The target is alkylhydroperoxidase.

Target sequence: MSYISKIDLSTAPQEVRAAVDNHLAQGYQLTNEKLTLLHNVTAFHTLEESSYELDRELQRLIGKRAADFYEYAISLQNDCLVCSAYFSRLLEKNHIDFATFDFTDDERLLIEYGRAIARDPKHVPEDLMRLMQQTFTEEQLVVITTMGVFMIANNYFNDILNVDPAPVQE

Starting minibinder sequence: GYSEELLEAISRQAKAFYAAEARSGGPDSPRAARRLETFDVDNPADIDQFFDDLEDFAARNGPFALMRFLNQ

Every structure and binding outcome here comes from a computed prediction of the interface, not from a measurement.

## Mutant 1: L70G

With L70G, the binder is predicted to hold the target less firmly than the starting design, which remains the baseline. Leu70, on binder helix 4, rests against the target's Val82 and Cys83, and the glycine version has no reliable modelled placement. Glycine removes the nonpolar side chain and also tends to loosen a helix, so both effects could contribute.

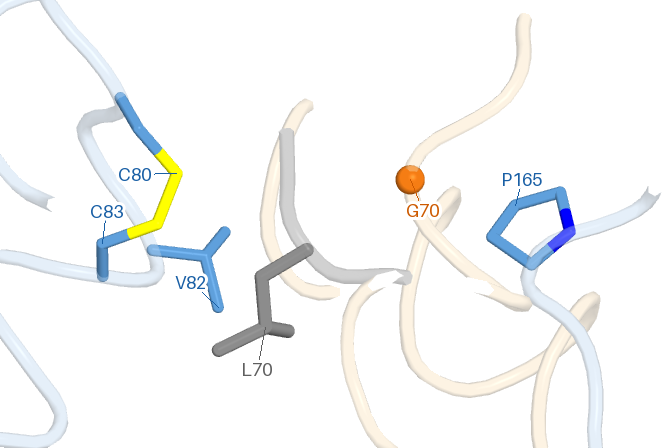
L70G laid onto the earlier pose, with the old side chain gray, the new residue orange, and target Cys80, Val82, Cys83 and Pro165 blue. Dashes in these pictures mark polar contacts in a single prediction; the discussion ignores those that don't recur across predictions.

## Mutant 2: R23A, L66F, N71R

With R23A, L66F and N71R installed, the design is expected to be an inferior binder, and the swaps are dropped. On binder helix 4, Leu66 meets target Tyr86 and Asn71 meets target Cys80, while Arg23 on helix 1 only grazes the target's tail. Larger side chains may crowd the helix 4 contacts, but the mutant's pose is uncertain and no swap can be singled out.

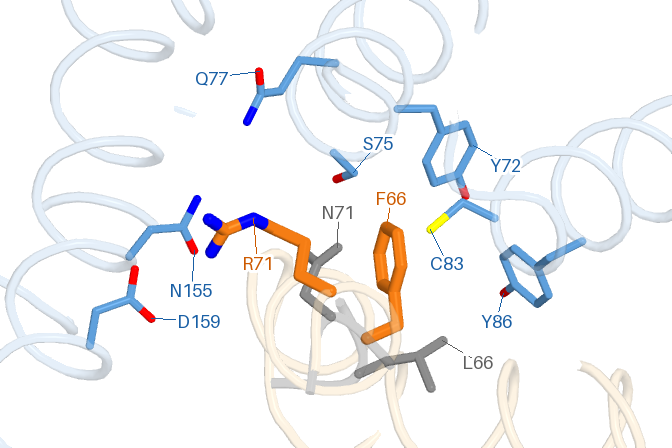
N71R and L66F near target Tyr72, Ser75, Cys83 and Tyr86.

## Mutant 3: D52W, A58Y, R68L

For the D52W, A58Y and R68L mutant, predicted binding strength shrinks, so the baseline stands. Binder Asp52 forms salt bridges with target Arg89 and Lys93. Binder Arg68 pairs with target Asp159 and hydrogen bonds to the backbone of Asn158 and Val163. Hydrophobic replacements give up these charges, while tyrosine adds bulk where binder Ala58 skims target Tyr86. Any of these could matter, and no dependable pose emerges.

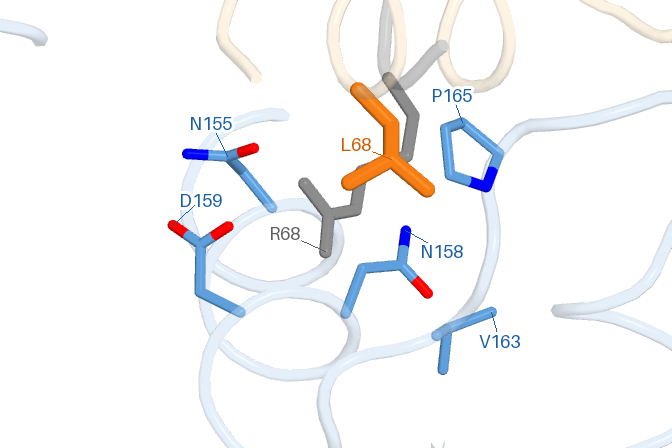
R68L beside target Asn158, Asp159, Val163 and Pro165.

## Mutant 4: L6I, F51L, F69R

The mutant carrying L6I, F51L and F69R is computed to associate less readily than the baseline and is discarded. Binder Leu6 covers target Leu81, Val82 and Ala85; Phe51 lies against target Ala85, Tyr86 and Arg89; and Phe69 lies along target Pro165 to Pro167. The new arrangement is unresolved, but disturbing several largely nonpolar patches together is a plausible cause.

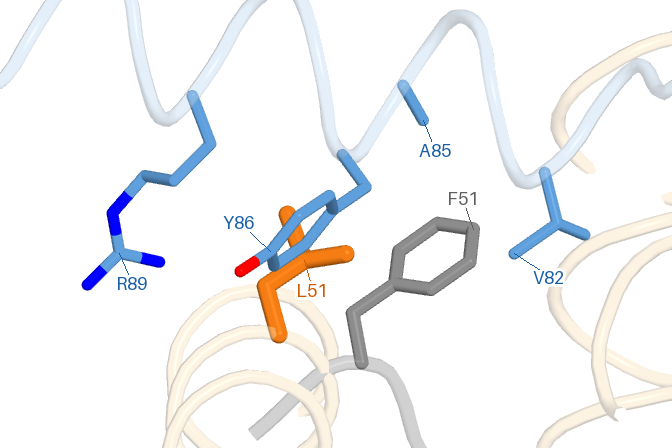
F51L facing target Val82, Ala85, Tyr86 and Arg89.

## Mutant 5: Q72M

With Q72M, the binder holds the target more firmly in the prediction, and this becomes the baseline. The binder's last residue, just beyond helix 4, touches target Pro165 both before and after the swap. Methionine may suit the nonpolar proline ring better than a polar amide does, though the unchanged contact does not itself explain the gain.

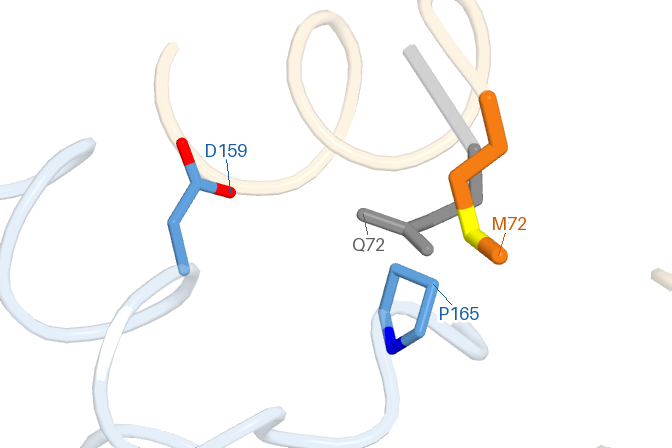
Q72M next to target Asp159 and Pro165.

## Mutant 6: R68S

Adding R68S gives a predicted binder inferior to the Q72M baseline, so arginine stays. Serine hydrogen bonds to target Asn155 and Asn158 but gives up the Asp159 salt bridge, the Val163 backbone bond and the Pro165 packing. Elsewhere, binder Asn61 and Asn71 gain hydrogen bonds to target Tyr52 and Asn78, respectively, and binder Met67 trades target Tyr72 for Met151. In this pose, those gains apparently fail to replace arginine's reach and charge.

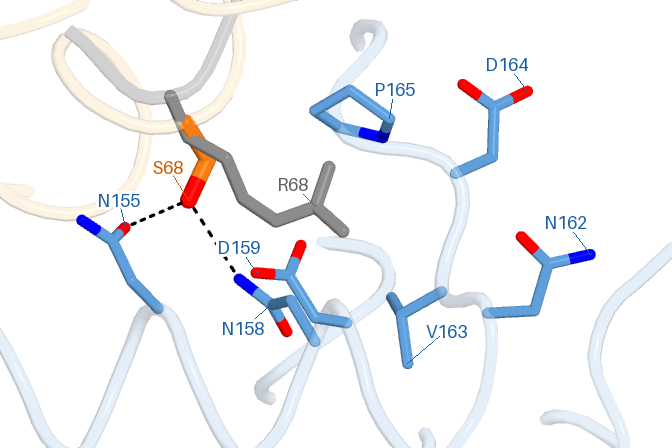
R68S among target Asn155, Asn158, Asp159, Val163 and Pro165.

## Mutant 7: L70I

For L70I, computed binding strength falls sharply, and the swap is rejected. In the baseline, binder Leu70 fits against target Val82, Cys83 and Tyr86, whereas the mutant cannot be placed with confidence. Isoleucine is just as large and hydrophobic but branches closer to the backbone. Together with the glycine result, this suggests that leucine's shape and helix preference matter here.

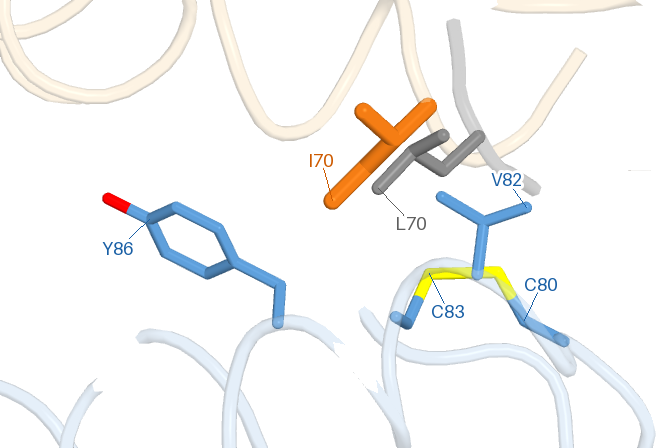
L70I with target Cys80, Val82, Cys83 and Tyr86.

## Mutant 8: F17S

The F17S mutant is predicted to associate less readily than the baseline and is set aside. Phe17, on binder helix 1, leans on target Pro167, a favorable pairing of an aromatic face with a proline ring. Small, polar serine probably cannot cover that surface, although there is no trustworthy pose to confirm it.

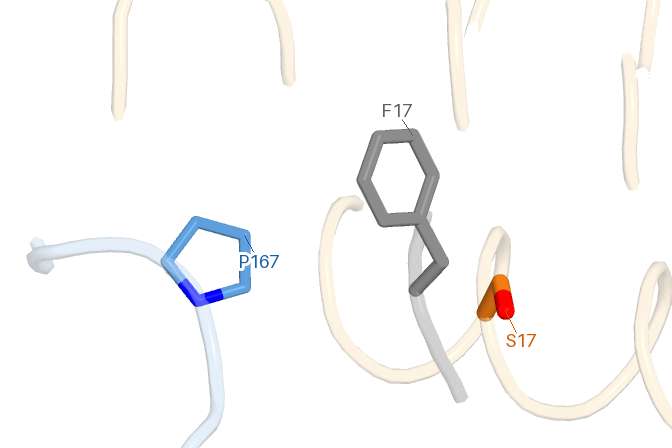
F17S opposite target Pro167.

## Mutant 9: F51H

With F51H, the modelled hold on the target is far weaker, so phenylalanine is kept. Phe51, on binder helix 3, sits against target Ala85, Tyr86 and Arg89, and the histidine version finds no clear docking position. Histidine retains a ring but is smaller and more polar. The site seems to favor a broad hydrophobic face, which also fits the earlier mutant containing F51L.

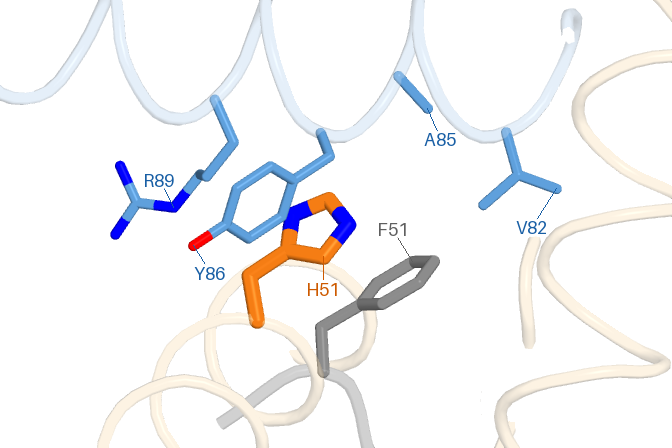
F51H beside target Val82, Ala85, Tyr86 and Arg89.

## Mutant 10: S24T, N61Q, L66F

With S24T, N61Q and L66F in place, the design is expected to be a poorer binder, and none is retained. Binder Ser24 only brushes target Val168 and Gln169, Asn61 contacts target Thr31, and Leu66 contacts target Tyr86. Their replacements' contacts are uncertain. L66F again appears in a losing mutant, hinting at crowding near Tyr86, but neither case isolates it.

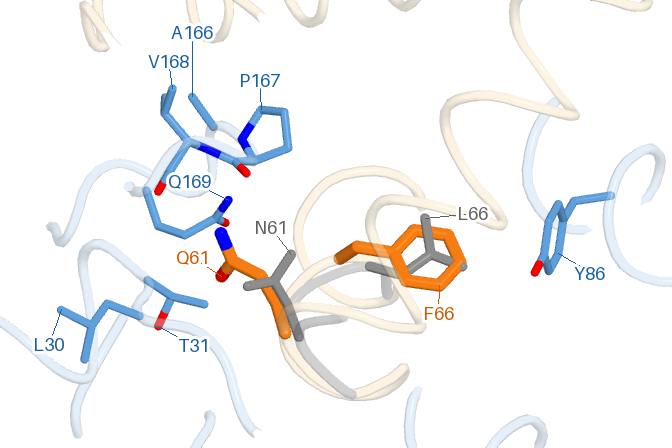
N61Q and L66F laid onto the earlier pose, near target Leu30, Thr31, Tyr86 and Pro167.

## Mutant 11: P27L, L66I, L70K

For P27L, L66I and L70K together, predicted binding strength drops steeply, leaving the baseline unchanged. Binder Pro27 lies in a loop with no lasting target contact, while both leucines touch target Tyr86. Lysine at position 70 would bring a charge to the nonpolar patch at target Val82 and Cys83. That makes it a likely culprit, though the mutant has no settled pose and the other swaps may contribute.

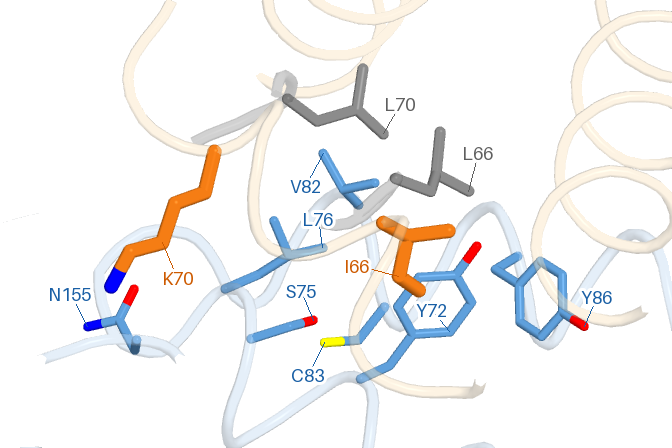
L70K and L66I near target Tyr72, Val82, Cys83 and Tyr86.

## Mutant 12: D48N, E55D, F64L

The D48N, E55D and F64L mutant is modelled as associating less readily and is not carried forward. D48N removes a negative charge near target Arg89, and E55D shortens a side chain that bridges to target Arg89 and Lys93. F64L takes away the ring lodged against target Ser51, Met147, Met151 and Asn154. Poorer charge pairing and poorer filling are both plausible, with no reliable structure to distinguish them.

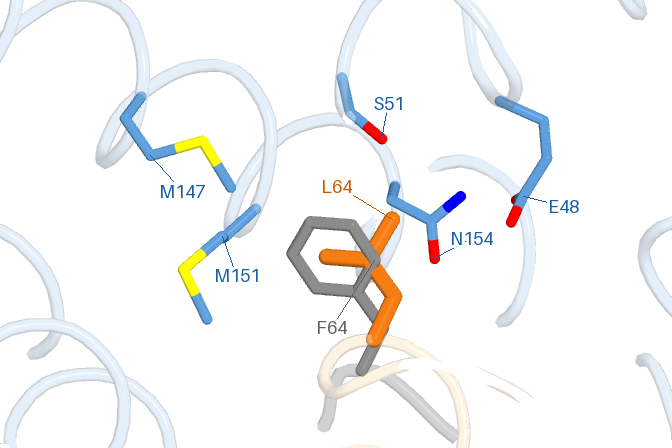
F64L among target Glu48, Ser51, Met147, Met151 and Asn154.

## Mutant 13: E21M

With E21M, the binder is predicted to grip less firmly, so glutamate remains. Glu21, on binder helix 1, makes only glancing contact with target Pro167, and methionine finds no consistent partner. Binder Leu6 also loses its packing against target Val82. The swap may nudge helix 1, but the local contacts explain little.

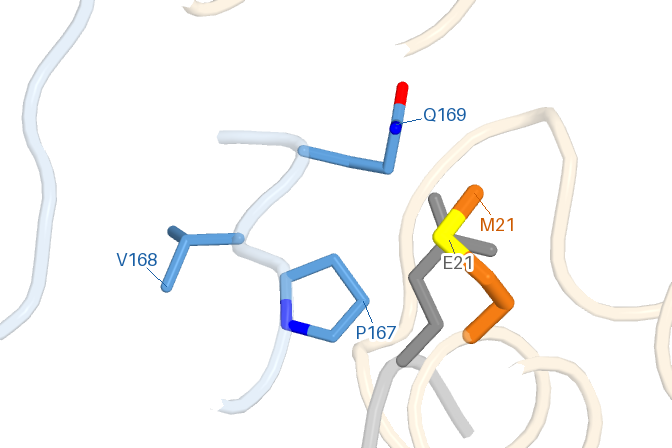
E21M near target Pro167, Val168 and Gln169.

## Mutant 14: L54W

Installing L54W yields a far inferior binder by prediction, and it is dropped. Leu54, on binder helix 3, nestles against target Tyr86 alongside binder Phe51, Leu66 and Leu70. Tryptophan is probably too bulky for this well-occupied spot, though the mutant's placement is too uncertain to show a clash.

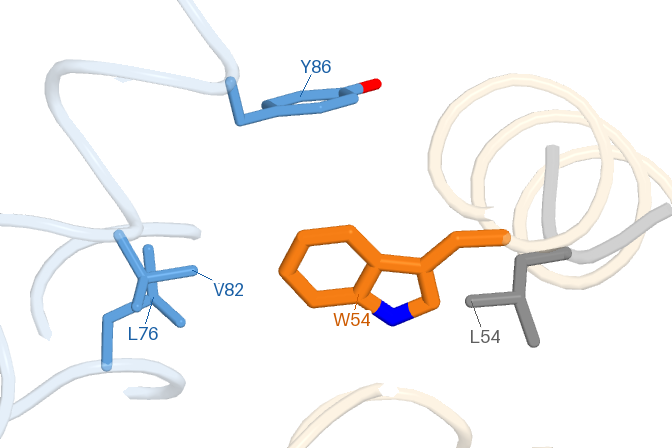
L54W facing target Leu76, Val82 and Tyr86.

## Mutant 15: A9F

For A9F, expected binding strength shrinks greatly, so alanine stays. Ala9, on binder helix 1, lightly touches target Val82, and no convincing complex emerges with phenylalanine. A light contact need not mean spare room: the small side chain may be what lets this helix lie close to the target.

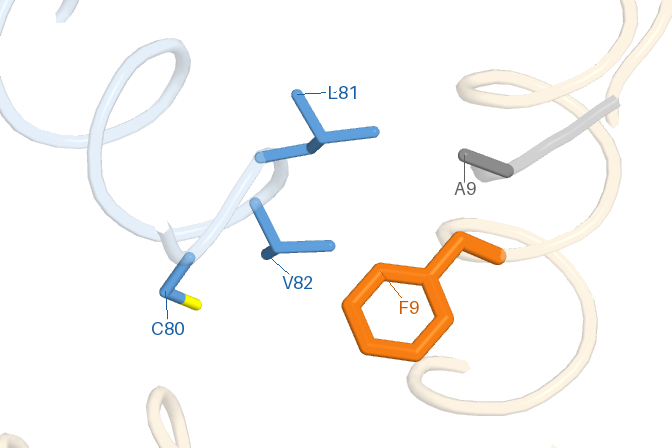
A9F beside target Cys80, Leu81 and Val82.

## Mutant 16: P63A

The P63A mutant is predicted to associate more readily, and the swap joins Q72M in the baseline. Pro63, early in binder helix 4, hardly reaches target Glu71, whereas alanine settles against target Asp68 and Tyr72. Replacing proline frees a backbone NH and relaxes the local geometry, which may let the helix seat differently.

The pose does shift. Binder Glu21 gains a hydrogen bond to target Gln29, Phe57 packs against that same glutamine, and Glu55 reaches target Leu90. Binder Phe64 loses target Asn154, and Arg68 leaves target Asn158 and Asp159. The benefit may therefore come from the whole rearrangement.

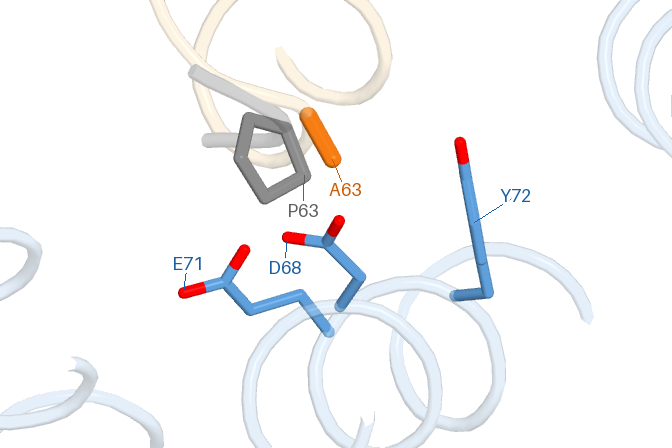
P63A with the old binder laid onto the new pose, near target Asp68, Glu71 and Tyr72.

## Mutant 17: F57L, F64W, R68N

With F57L, F64W and R68N, the binder is predicted to hold the target far more firmly, and all three are kept. Binder Leu57 preserves phenylalanine's contact with target Gln29. Trp64 retains the packing against target Ser51, Tyr52, Asp55, Met147 and Met151 and the backbone hydrogen bond to Glu71, though it no longer packs against Glu71. It adds a hydrogen bond to Ser51 and contact with Asn154, consistent with a larger ring that carries an NH donor.

In the shifted baseline, binder Arg68 forms a salt bridge with target Glu48 and hydrogen bonds to Ser51 and Asn154. Asn68 instead bonds to target Glu48 and Tyr52, so the shorter residue may make room for tryptophan. On helix 1, binder Arg12, Ala19 and Arg23 pick up target Pro167, Glu170 and Leu24, respectively, while Glu21 loses its bond to Gln29. The gain belongs to the combination, since none of these swaps is tested alone.

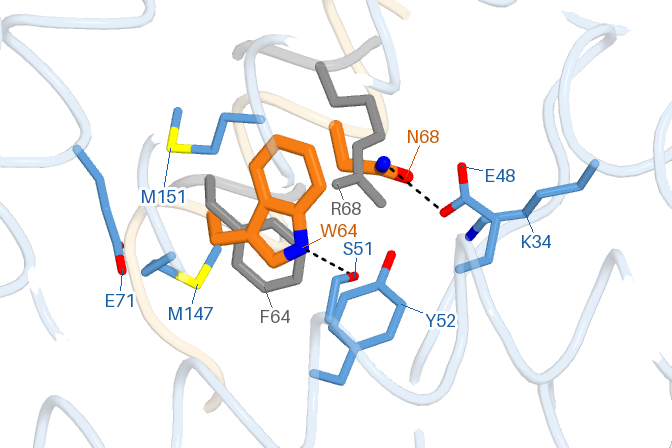
F64W and R68N among target Glu48, Ser51, Tyr52, Glu71, Met147 and Met151.

## The resulting design

The best design overall is mutant 17, which carries F57L, P63A, F64W, R68N and Q72M. It is predicted to bind far better than the start, with a confidently modelled interface.

Final sequence: GYSEELLEAISRQAKAFYAAEARSGGPDSPRAARRLETFDVDNPADIDQFFDDLEDLAARNGAWALMNFLNM

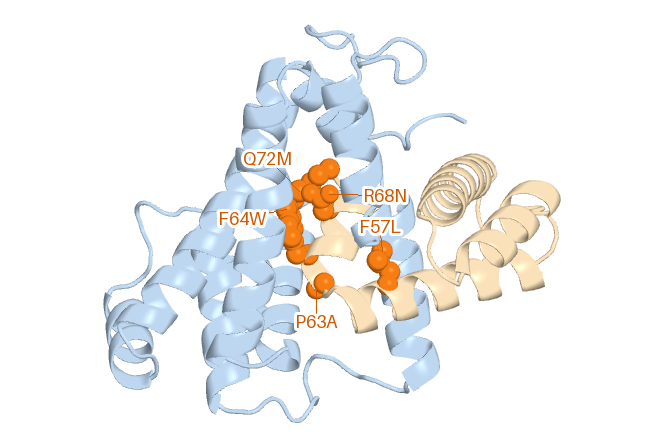
The whole final complex, with the target pale blue, the binder pale orange and side chains that differ from the start as orange spheres.

The predictions favor closely fitted hydrophobic side chains along the target helix bearing Val82, Cys83, Ala85 and Tyr86. Single swaps support phenylalanine at binder position 51, leucine at 54 and 70, and a small alanine at 9. They also favor phenylalanine over serine at 17, and glutamate over methionine at 21, although all of these tests precede the pose shift. Beside the hydrophobic patch, binder Asp48, Asp52 and Glu55 pair with the basic edge formed by target Arg89 and Lys93. Acids look appropriate there, judging from contacts and combined swaps.

On helix 4, the predictions prefer alanine to proline at 63 and, in the resulting pose, tryptophan at 64 with a compact hydrogen-bonding asparagine at 68, accompanied by Leu57 on helix 3. Methionine is favored over glutamine at 72 in the earlier pose, though it is not among the final interface contacts. The changes to avoid are extra bulk at 9 or 54, a more polar residue at 17 or 51, and removing or reshaping Leu70, even with a swap as mild-looking as isoleucine.